Reshaping a nanobody's interface with a sigma-70 factor

The target is an RNA polymerase sigma-70 factor from Bacteroidota, a member of the family that directs bacterial RNA polymerase to promoters. The site of interest is largely helical, with aromatic and aliphatic side chains flanked by charged ones. All structures and outcomes described here are computed predictions, and none comes from a laboratory measurement.

Target sequence: MYSQSPEALQQEKDLICLLKEGDERAFEKLYRLYSIRVLKKLLRFVKDEDVAVELLQDIFLKLWEKRETLDAEQSLRPFLFRIAENKITDLFRRAAYDRKLLEHLVSVSTEVCYDTEDTINLKDGESILKQAINALPPQRQKIFILCKIEGKSYEEVGALLGISAGTVNDHMVKAGRAVKKYFNTTDLALLTLMMASVPHIFKS

Starting nanobody, 116 residues: EVQLVESGGGLVQAGGSLGLSCSASGLNIRNYPMGWYRQAPGKQREFVARIFLSIIIYYADTVKGRFTISRDNAKNTVYLQMNSLKPEDTAVYYCSSKTASGKYYWGQGTLVTVSS

Predicted structure:
Amino acid sequence: MYSQSPEALQQEKDLICLLKEGDERAFEKLYRLYSIRVLKKLLRFVKDEDVAVELLQDIFLKLWEKRETLDAEQSLRPFLFRIAENKITDLFRRAAYDRKLLEHLVSVSTEVCYDTEDTINLKDGESILKQAINALPPQRQKIFILCKIEGKSYEEVGALLGISAGTVNDHMVKAGRAVKKYFNTTDLALLTLMMASVPHIFKS
Amino acid sequence: EVQLVESGGGLVQAGGSLGLSCSASGLNIRNYPMGWYRQAPGKQREFVARIFLSIIIYYADTVKGRFTISRDNAKNTVYLQMNSLKPEDTAVYYCSSKTASGKYYWGQGTLVTVSS
């Protein structure tokens, strides 16, 4: 469980109030509090450092632009991480139309340079995905892996397992619901990326 | 009208140093990320360095430790000091600015040639 001292919470509130007034020193302090954490989250999904740095800058530029609308009674963390998740989701949406970019993201995810925060987030996603898949009934688990992870069509999987494509679809609907309950809605882009890199997850 | 004008490009021998300047008009560089990109012949434009609010500074891995970005808000000017130059640094260098909506403004570029 993560907790902050009352002093840390009050310090952040004070900094947000000053930031709303355009205080650049308050912005610098908030940037130092969050930038490494935000960058580490970006690097889990986007291994090209130039792209990740551009996204980080966009996130903090958005913070500066929207500073007057901030609610000082609310932690800045959800605001910053929502912007980051939206940027990552937009990138993956575009990558779904760009096979070379998707292959690049898959390649760099196997060579993730870990630190405590990025390691926890990547490891949490992999652990949650493994737990969710392992909790499926054996046949549904096999169907889910063949379809989502190995990329086979429902017709191919049906032929392999001696069942109809409609039965494959029923299993996939139920599997998808079960897997999603191990992820919150803000992690769907992470789930998509991890599904593309599943072969290395299940080899060990 | 936003206008970014680069200067300081030229020919330099490997191991040498060169300073680039970017004079901005039509925007206050204090409020925008300012950056440098470069494009070598036959290659895609690539990120070099970016500065926002004088304390948010990023470099591409290929230039870290050799290049320094800075700004002078009073002159509305951004600088790129390039040290320990290599032939691989040969490119047209572009000054840039980016809005929160993701729109880019670009200068015309200044050519830097590093001879071996």

Residues are numbered sequentially along each chain, without an antibody numbering scheme. In the starting model, the binder's CDR2 loop lays Phe52, Leu53 and Ile56 over a hydrophobic patch formed by target Phe27, Tyr31, Leu61 and Trp64. Binder Arg30 in CDR1 pairs with target Glu24, and binder Lys98 in CDR3 with target Glu54 and Asp58. Each variant is made from the running best, initially this design, and compared with it.

K98F ranks far worse. Phenylalanine cannot replace the lysine's salt bridges to target Glu54 and Asp58, and the variant has no reliably modelled position on the target. A hydrophobic ring is probably a poor partner for two carboxylates.

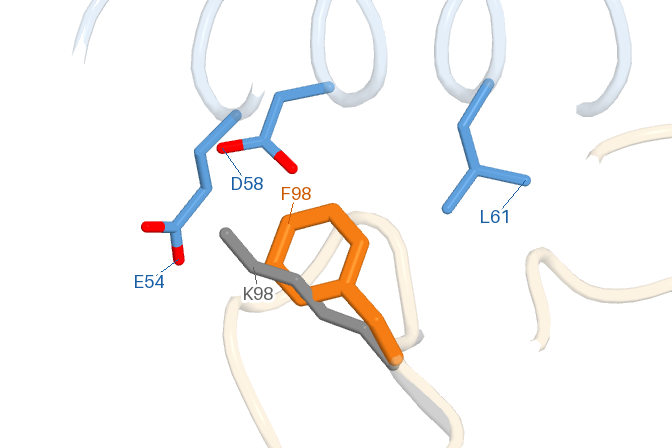
K98F is shown beside target Glu54, Asp58 and Leu61, with the old side chain in gray, the new one in orange and target residues in blue. Here and below, any dashes link polar atoms that lie close in one sampled model; the discussion ignores those that don't recur across predictions.

R50K is predicted to be harmless, ranking about level with the start. Binder Arg50 rests against target Gln57. In a shifted pose, lysine keeps that contact and adds a hydrogen bond to Gln57 and a salt bridge to target Glu54, while further contacts appear elsewhere. These extra interactions bring no clear advantage, and arginine stays.

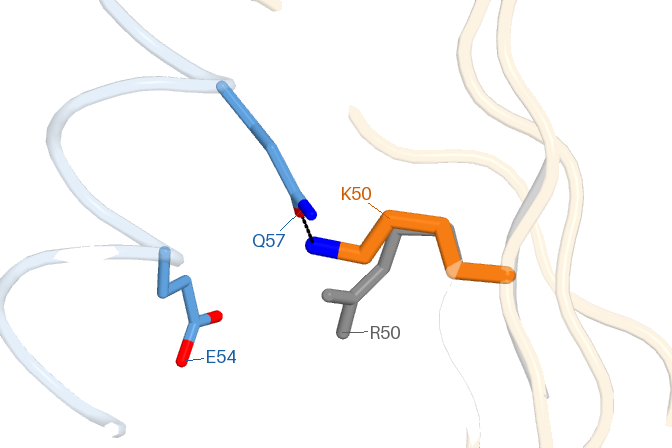
R50K is shown with target Glu54 and Gln57.

With F52N, the nanobody is predicted to bind far more weakly. Binder Phe52 lies against target Phe27, Leu61 and Trp64, whereas the asparagine variant cannot be placed with confidence. A small polar amide presumably covers this greasy surface poorly and is costly to withdraw from water.

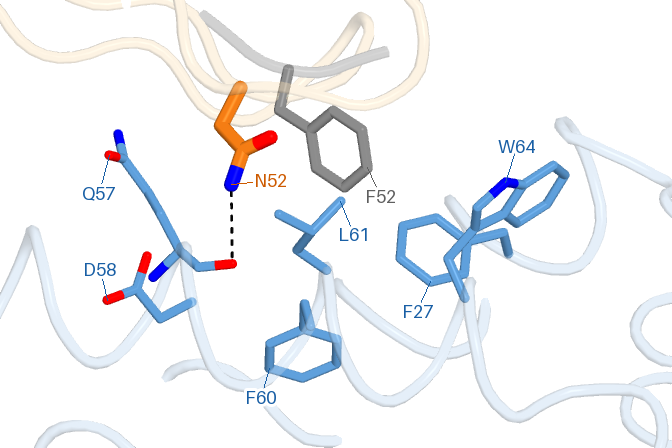
F52N appears among target residues including Phe27, Leu61 and Trp64.

N31D+Y58L ranks better and becomes the running best. In CDR1, Asn31 only grazes target Leu61 and Trp64, while aspartate forms a hydrogen bond with Trp64. In CDR2, leucine gives up the hydrogen bond from Tyr58 to target Tyr31 but stays against target Val53. The pose shifts, bringing binder Ile56 onto target Gln57 and binder Asp61 near the similarly charged target Asp50. The new hydrogen bond may contribute, but because the changes arrive together, neither can be given the credit.

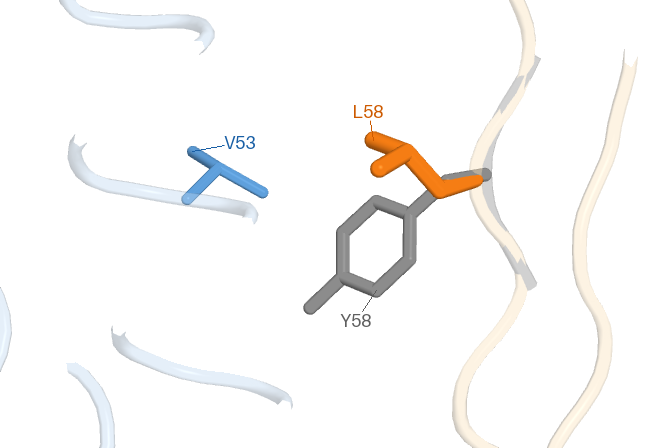
Y58L, one change of the pair, is shown beside target Val53.

I55V leaves the ranking essentially unchanged and is not kept. Binder Ile55 leans on target Glu28, and valine touches both Glu28 and Phe27. A branched hydrophobic residue one carbon smaller apparently serves about as well.

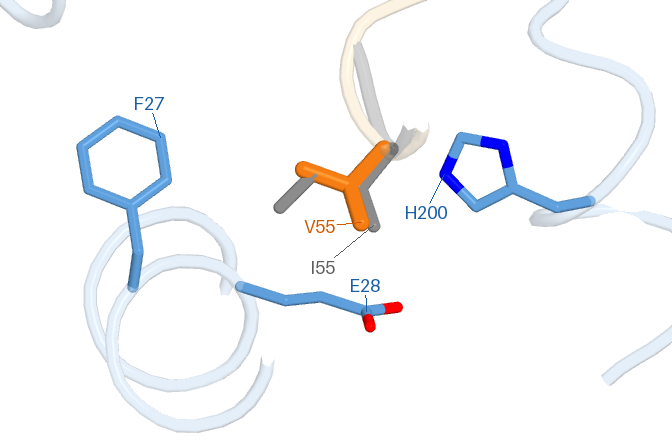
I55V is drawn with target Phe27, Glu28 and His200.

F52L ranks far worse than the running best. The ring that meets target Phe27, Leu61 and Trp64 is gone, and no dependable pose emerges. Leucine is hydrophobic but smaller and differently shaped, so it may fill too little of the space in this design.

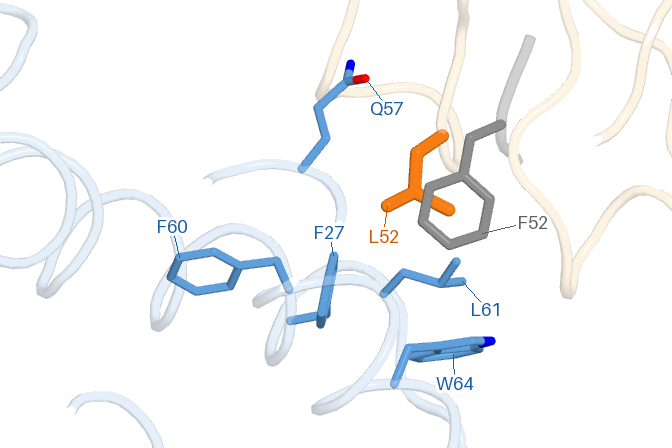
F52L is shown with target Phe27, Gln57, Phe60, Leu61 and Trp64.

The change R50Y is predicted to be harmful. In the running best, binder Arg50 now forms a salt bridge with target Glu54 and both touches and hydrogen bonds to target Gln57. The tyrosine variant's placement is uncertain. Since lysine was tolerated earlier, the loss of a flexible, positive side chain is a plausible cause.

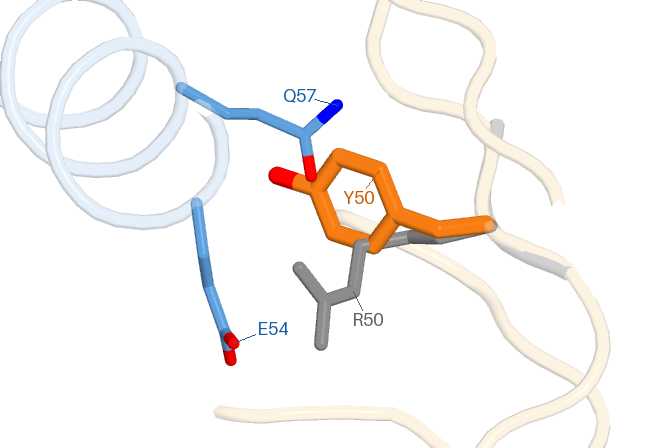
R50Y appears beside target Glu54 and Gln57.

P33K+F52N is predicted to bind far more weakly. Binder Pro33 and Phe52 both contact target Leu61, and with polar residues in their places the model finds no convincing arrangement. F52N was already very damaging alone, so this variant says little about lysine at position 33.

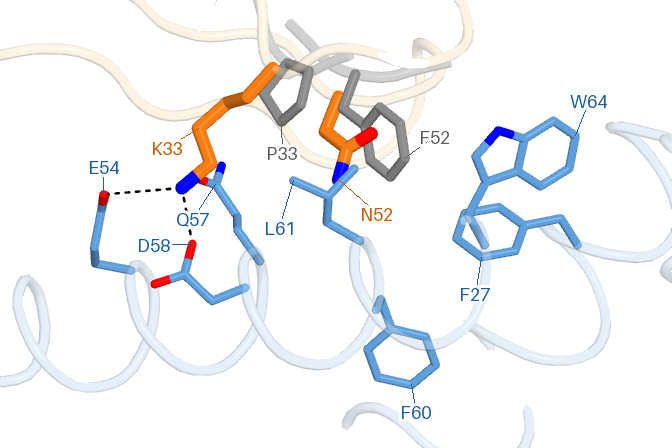
P33K+F52N is shown among target residues including Phe27, Asp58, Leu61 and Trp64.

R30S ranks worse. Binder Arg30 makes a salt bridge with target Glu24, donates a hydrogen bond to the backbone of target Gly22 and lies along target Trp64. Serine is probably too short to stand in for it, besides lacking the charge, and the resulting pose is uncertain.

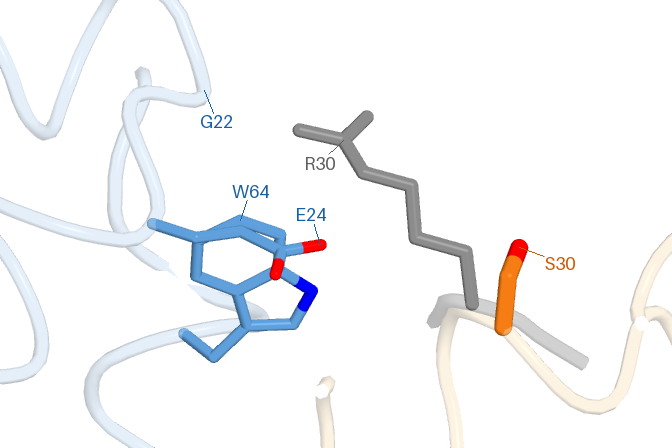
R30S is drawn with target Gly22, Glu24 and Trp64.

R30Y, at the same position, ranks far worse. Tyrosine has bulk and a hydrogen bonding group, yet it too yields no trustworthy pose. Together the two replacements suggest that this corner of the target favors arginine's combination of reach and positive charge.

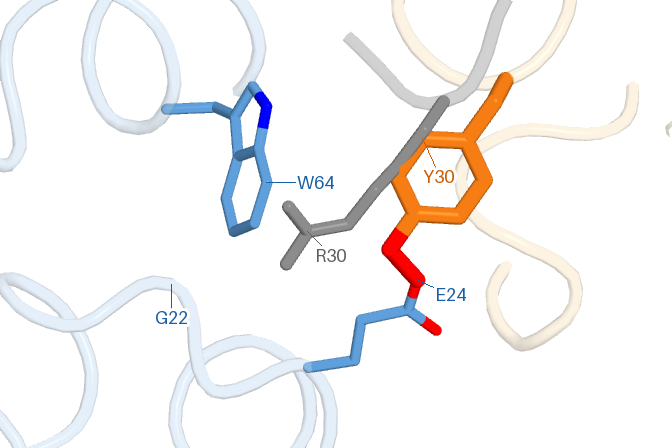
R30Y is drawn with target Gly22, Glu24 and Trp64.

For R50M+T99N, the prediction is weaker binding. Methionine stays against target Gln57 but loses the arginine's hydrogen bond to it and the salt bridge to target Glu54. Binder residue 99 only brushes target Leu61 in either form. Elsewhere, binder Tyr104 gains a hydrogen bond to Glu54 and binder Ile56 leaves Gln57. Loss of the charge would fit the other results at position 50, although an effect of T99N cannot be excluded.

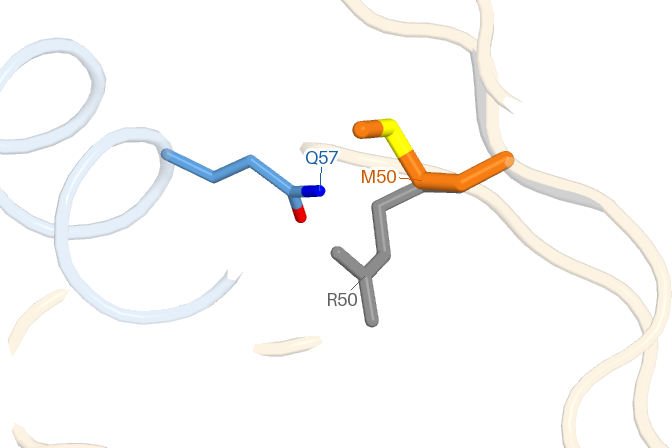
R50M, one change of the pair, is shown beside target Gln57.

I55N is predicted to be harmful. Asparagine keeps the contact with target Glu28 and even adds a hydrogen bond to it, but the pose moves and binder Ile56 again parts from target Gln57. Given the tolerance for valine, nonpolar packing seems to be worth more here than an added polar bond.

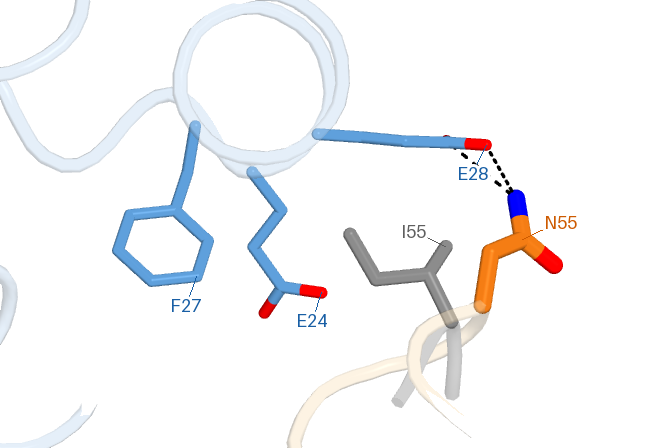
I55N appears with target Glu24, Phe27 and Glu28.

P33M is predicted to bind more tightly and is carried forward in the running best. Proline at this CDR1 position touches target Leu61, whereas methionine reaches target Gln57. The longer, flexible side chain may fit the helix surface more closely, though this exchange of contacts does not by itself explain the gain.

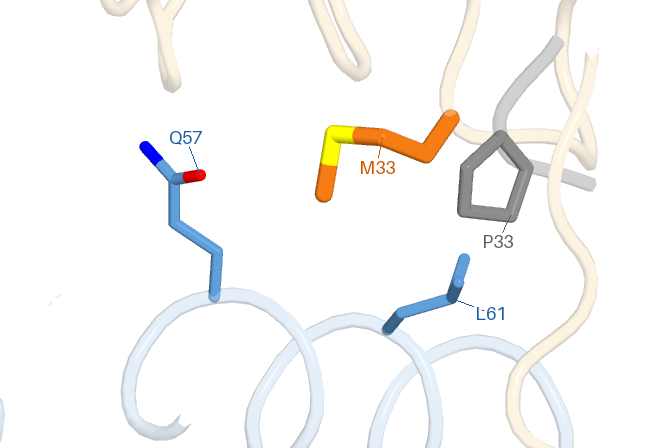
P33M is shown with target Gln57 and Leu61.

A100G ranks about the same, so alanine stays. Binder Ala100 in CDR3 sits against target Leu61 and Lys62, and glycine trades that packing for a backbone hydrogen bond to target Lys87. Binder Asp31 also gains a salt bridge to target Arg67, while binder Ile56 loses touch with target Phe27. The gains and losses may roughly cancel.

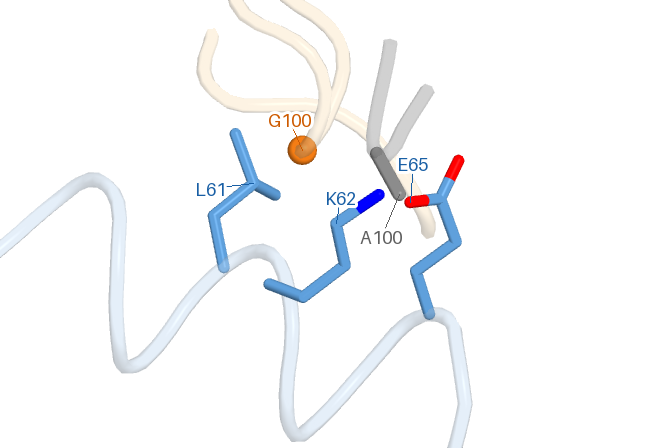
A100G is drawn with target Leu61, Lys62 and Glu65.

Y59S is predicted to be harmless but no improvement, and it is not adopted. Binder Tyr59 only skims target Ala196, and serine makes no lasting contact with the target. Some neighboring CDR2 packing is lost, while binder Asp31 again pairs with target Arg67. The tyrosine ring appears to contribute little in this design.

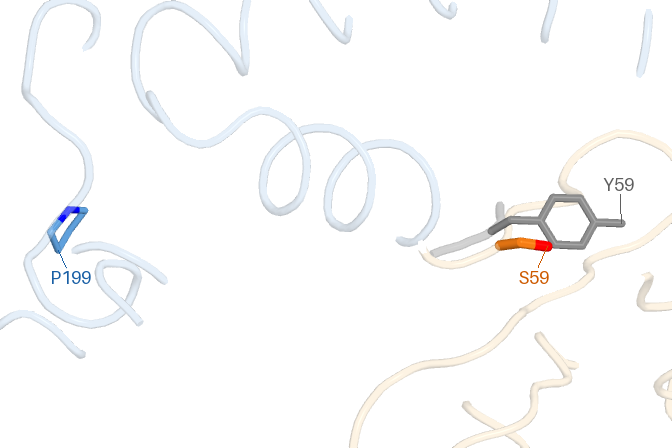
Y59S is shown near target Pro199.

D31L ranks far worse. Leucine cannot make the aspartate's hydrogen bond to target Trp64, and the complex is no longer modelled with confidence. Both asparagine and aspartate support a pose, which suggests that this position, near target Arg67, suits a small polar residue.

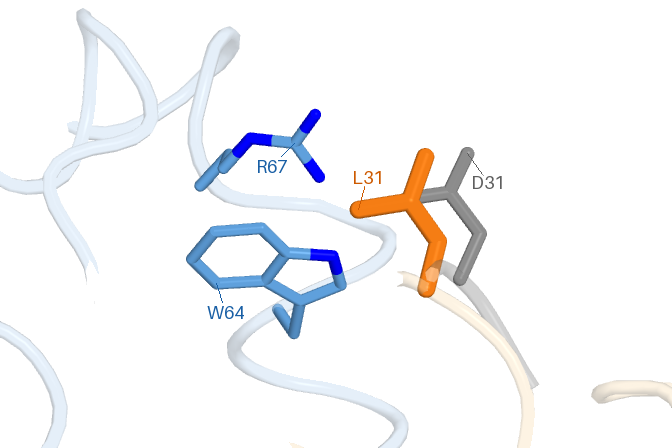
D31L appears beside target Trp64 and Arg67.

F52L, now made in the design carrying Met33, ranks better and becomes the running best. Leucine keeps the contacts with target Phe27 and Leu61 but gives up target Trp64. Around it, binder Asp31 exchanges its hydrogen bond to Trp64 for a salt bridge with target Arg67, and the backbone of binder Arg30 bonds to Trp64 instead. Binder Ile56 gains target Phe60, while binder Ile55 loses Phe27. The same change ranked far worse earlier, and the two backgrounds differ only by P33M. Methionine may supply packing near Leu61 that makes a smaller residue at position 52 favorable. A change rejected in one setting can therefore deserve another test once its surroundings differ.

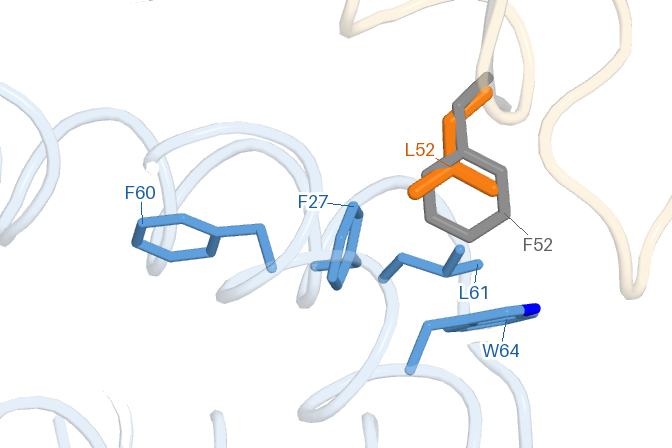
F52L is shown with target Phe27, Phe60, Leu61 and Trp64.

The overall best design is N31D+P33M+F52L+Y58L. It ranks far better than the starting nanobody, and its interface is predicted with moderate confidence.

Final sequence: EVQLVESGGGLVQAGGSLGLSCSASGLNIRDYMMGWYRQAPGKQREFVARILLSIIILYADTVKGRFTISRDNAKNTVYLQMNSLKPEDTAVYYCSSKTASGKYYWGQGTLVTVSS

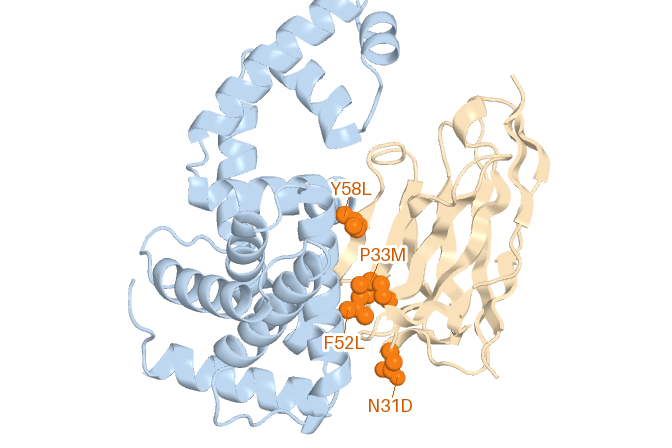
The whole final complex is shown with the target in pale blue, the binder in pale orange and the side chains that differ from the start as orange spheres.

For this target, the predictions favor a hydrophobic center with complementary charges around it. Binder Leu52, Leu53 and Ile56 cover the patch around target Phe27, Leu61 and Trp64, with Met33 and Leu58 extending the packing across target Gln57. Position 52 favors a hydrophobic residue matched to position 33: phenylalanine with proline or, better, leucine with methionine. Position 55 accepts isoleucine or valine. The final model also sets binder residues 57 to 59 and Lys64 against the target's stretch from Met195 to His200, though the value of those contacts is largely untested.

Around that center, the predictions favor binder Arg30 facing target Glu24, binder Asp31 facing target Arg67, binder Lys98 facing target Asp58, and arginine or lysine at binder position 50 near target Glu54 and Gln57. They argue against replacing these charges with aromatic or aliphatic groups, shortening Arg30 to serine, or putting asparagine at positions 52 and 55, even where it offers a new hydrogen bond.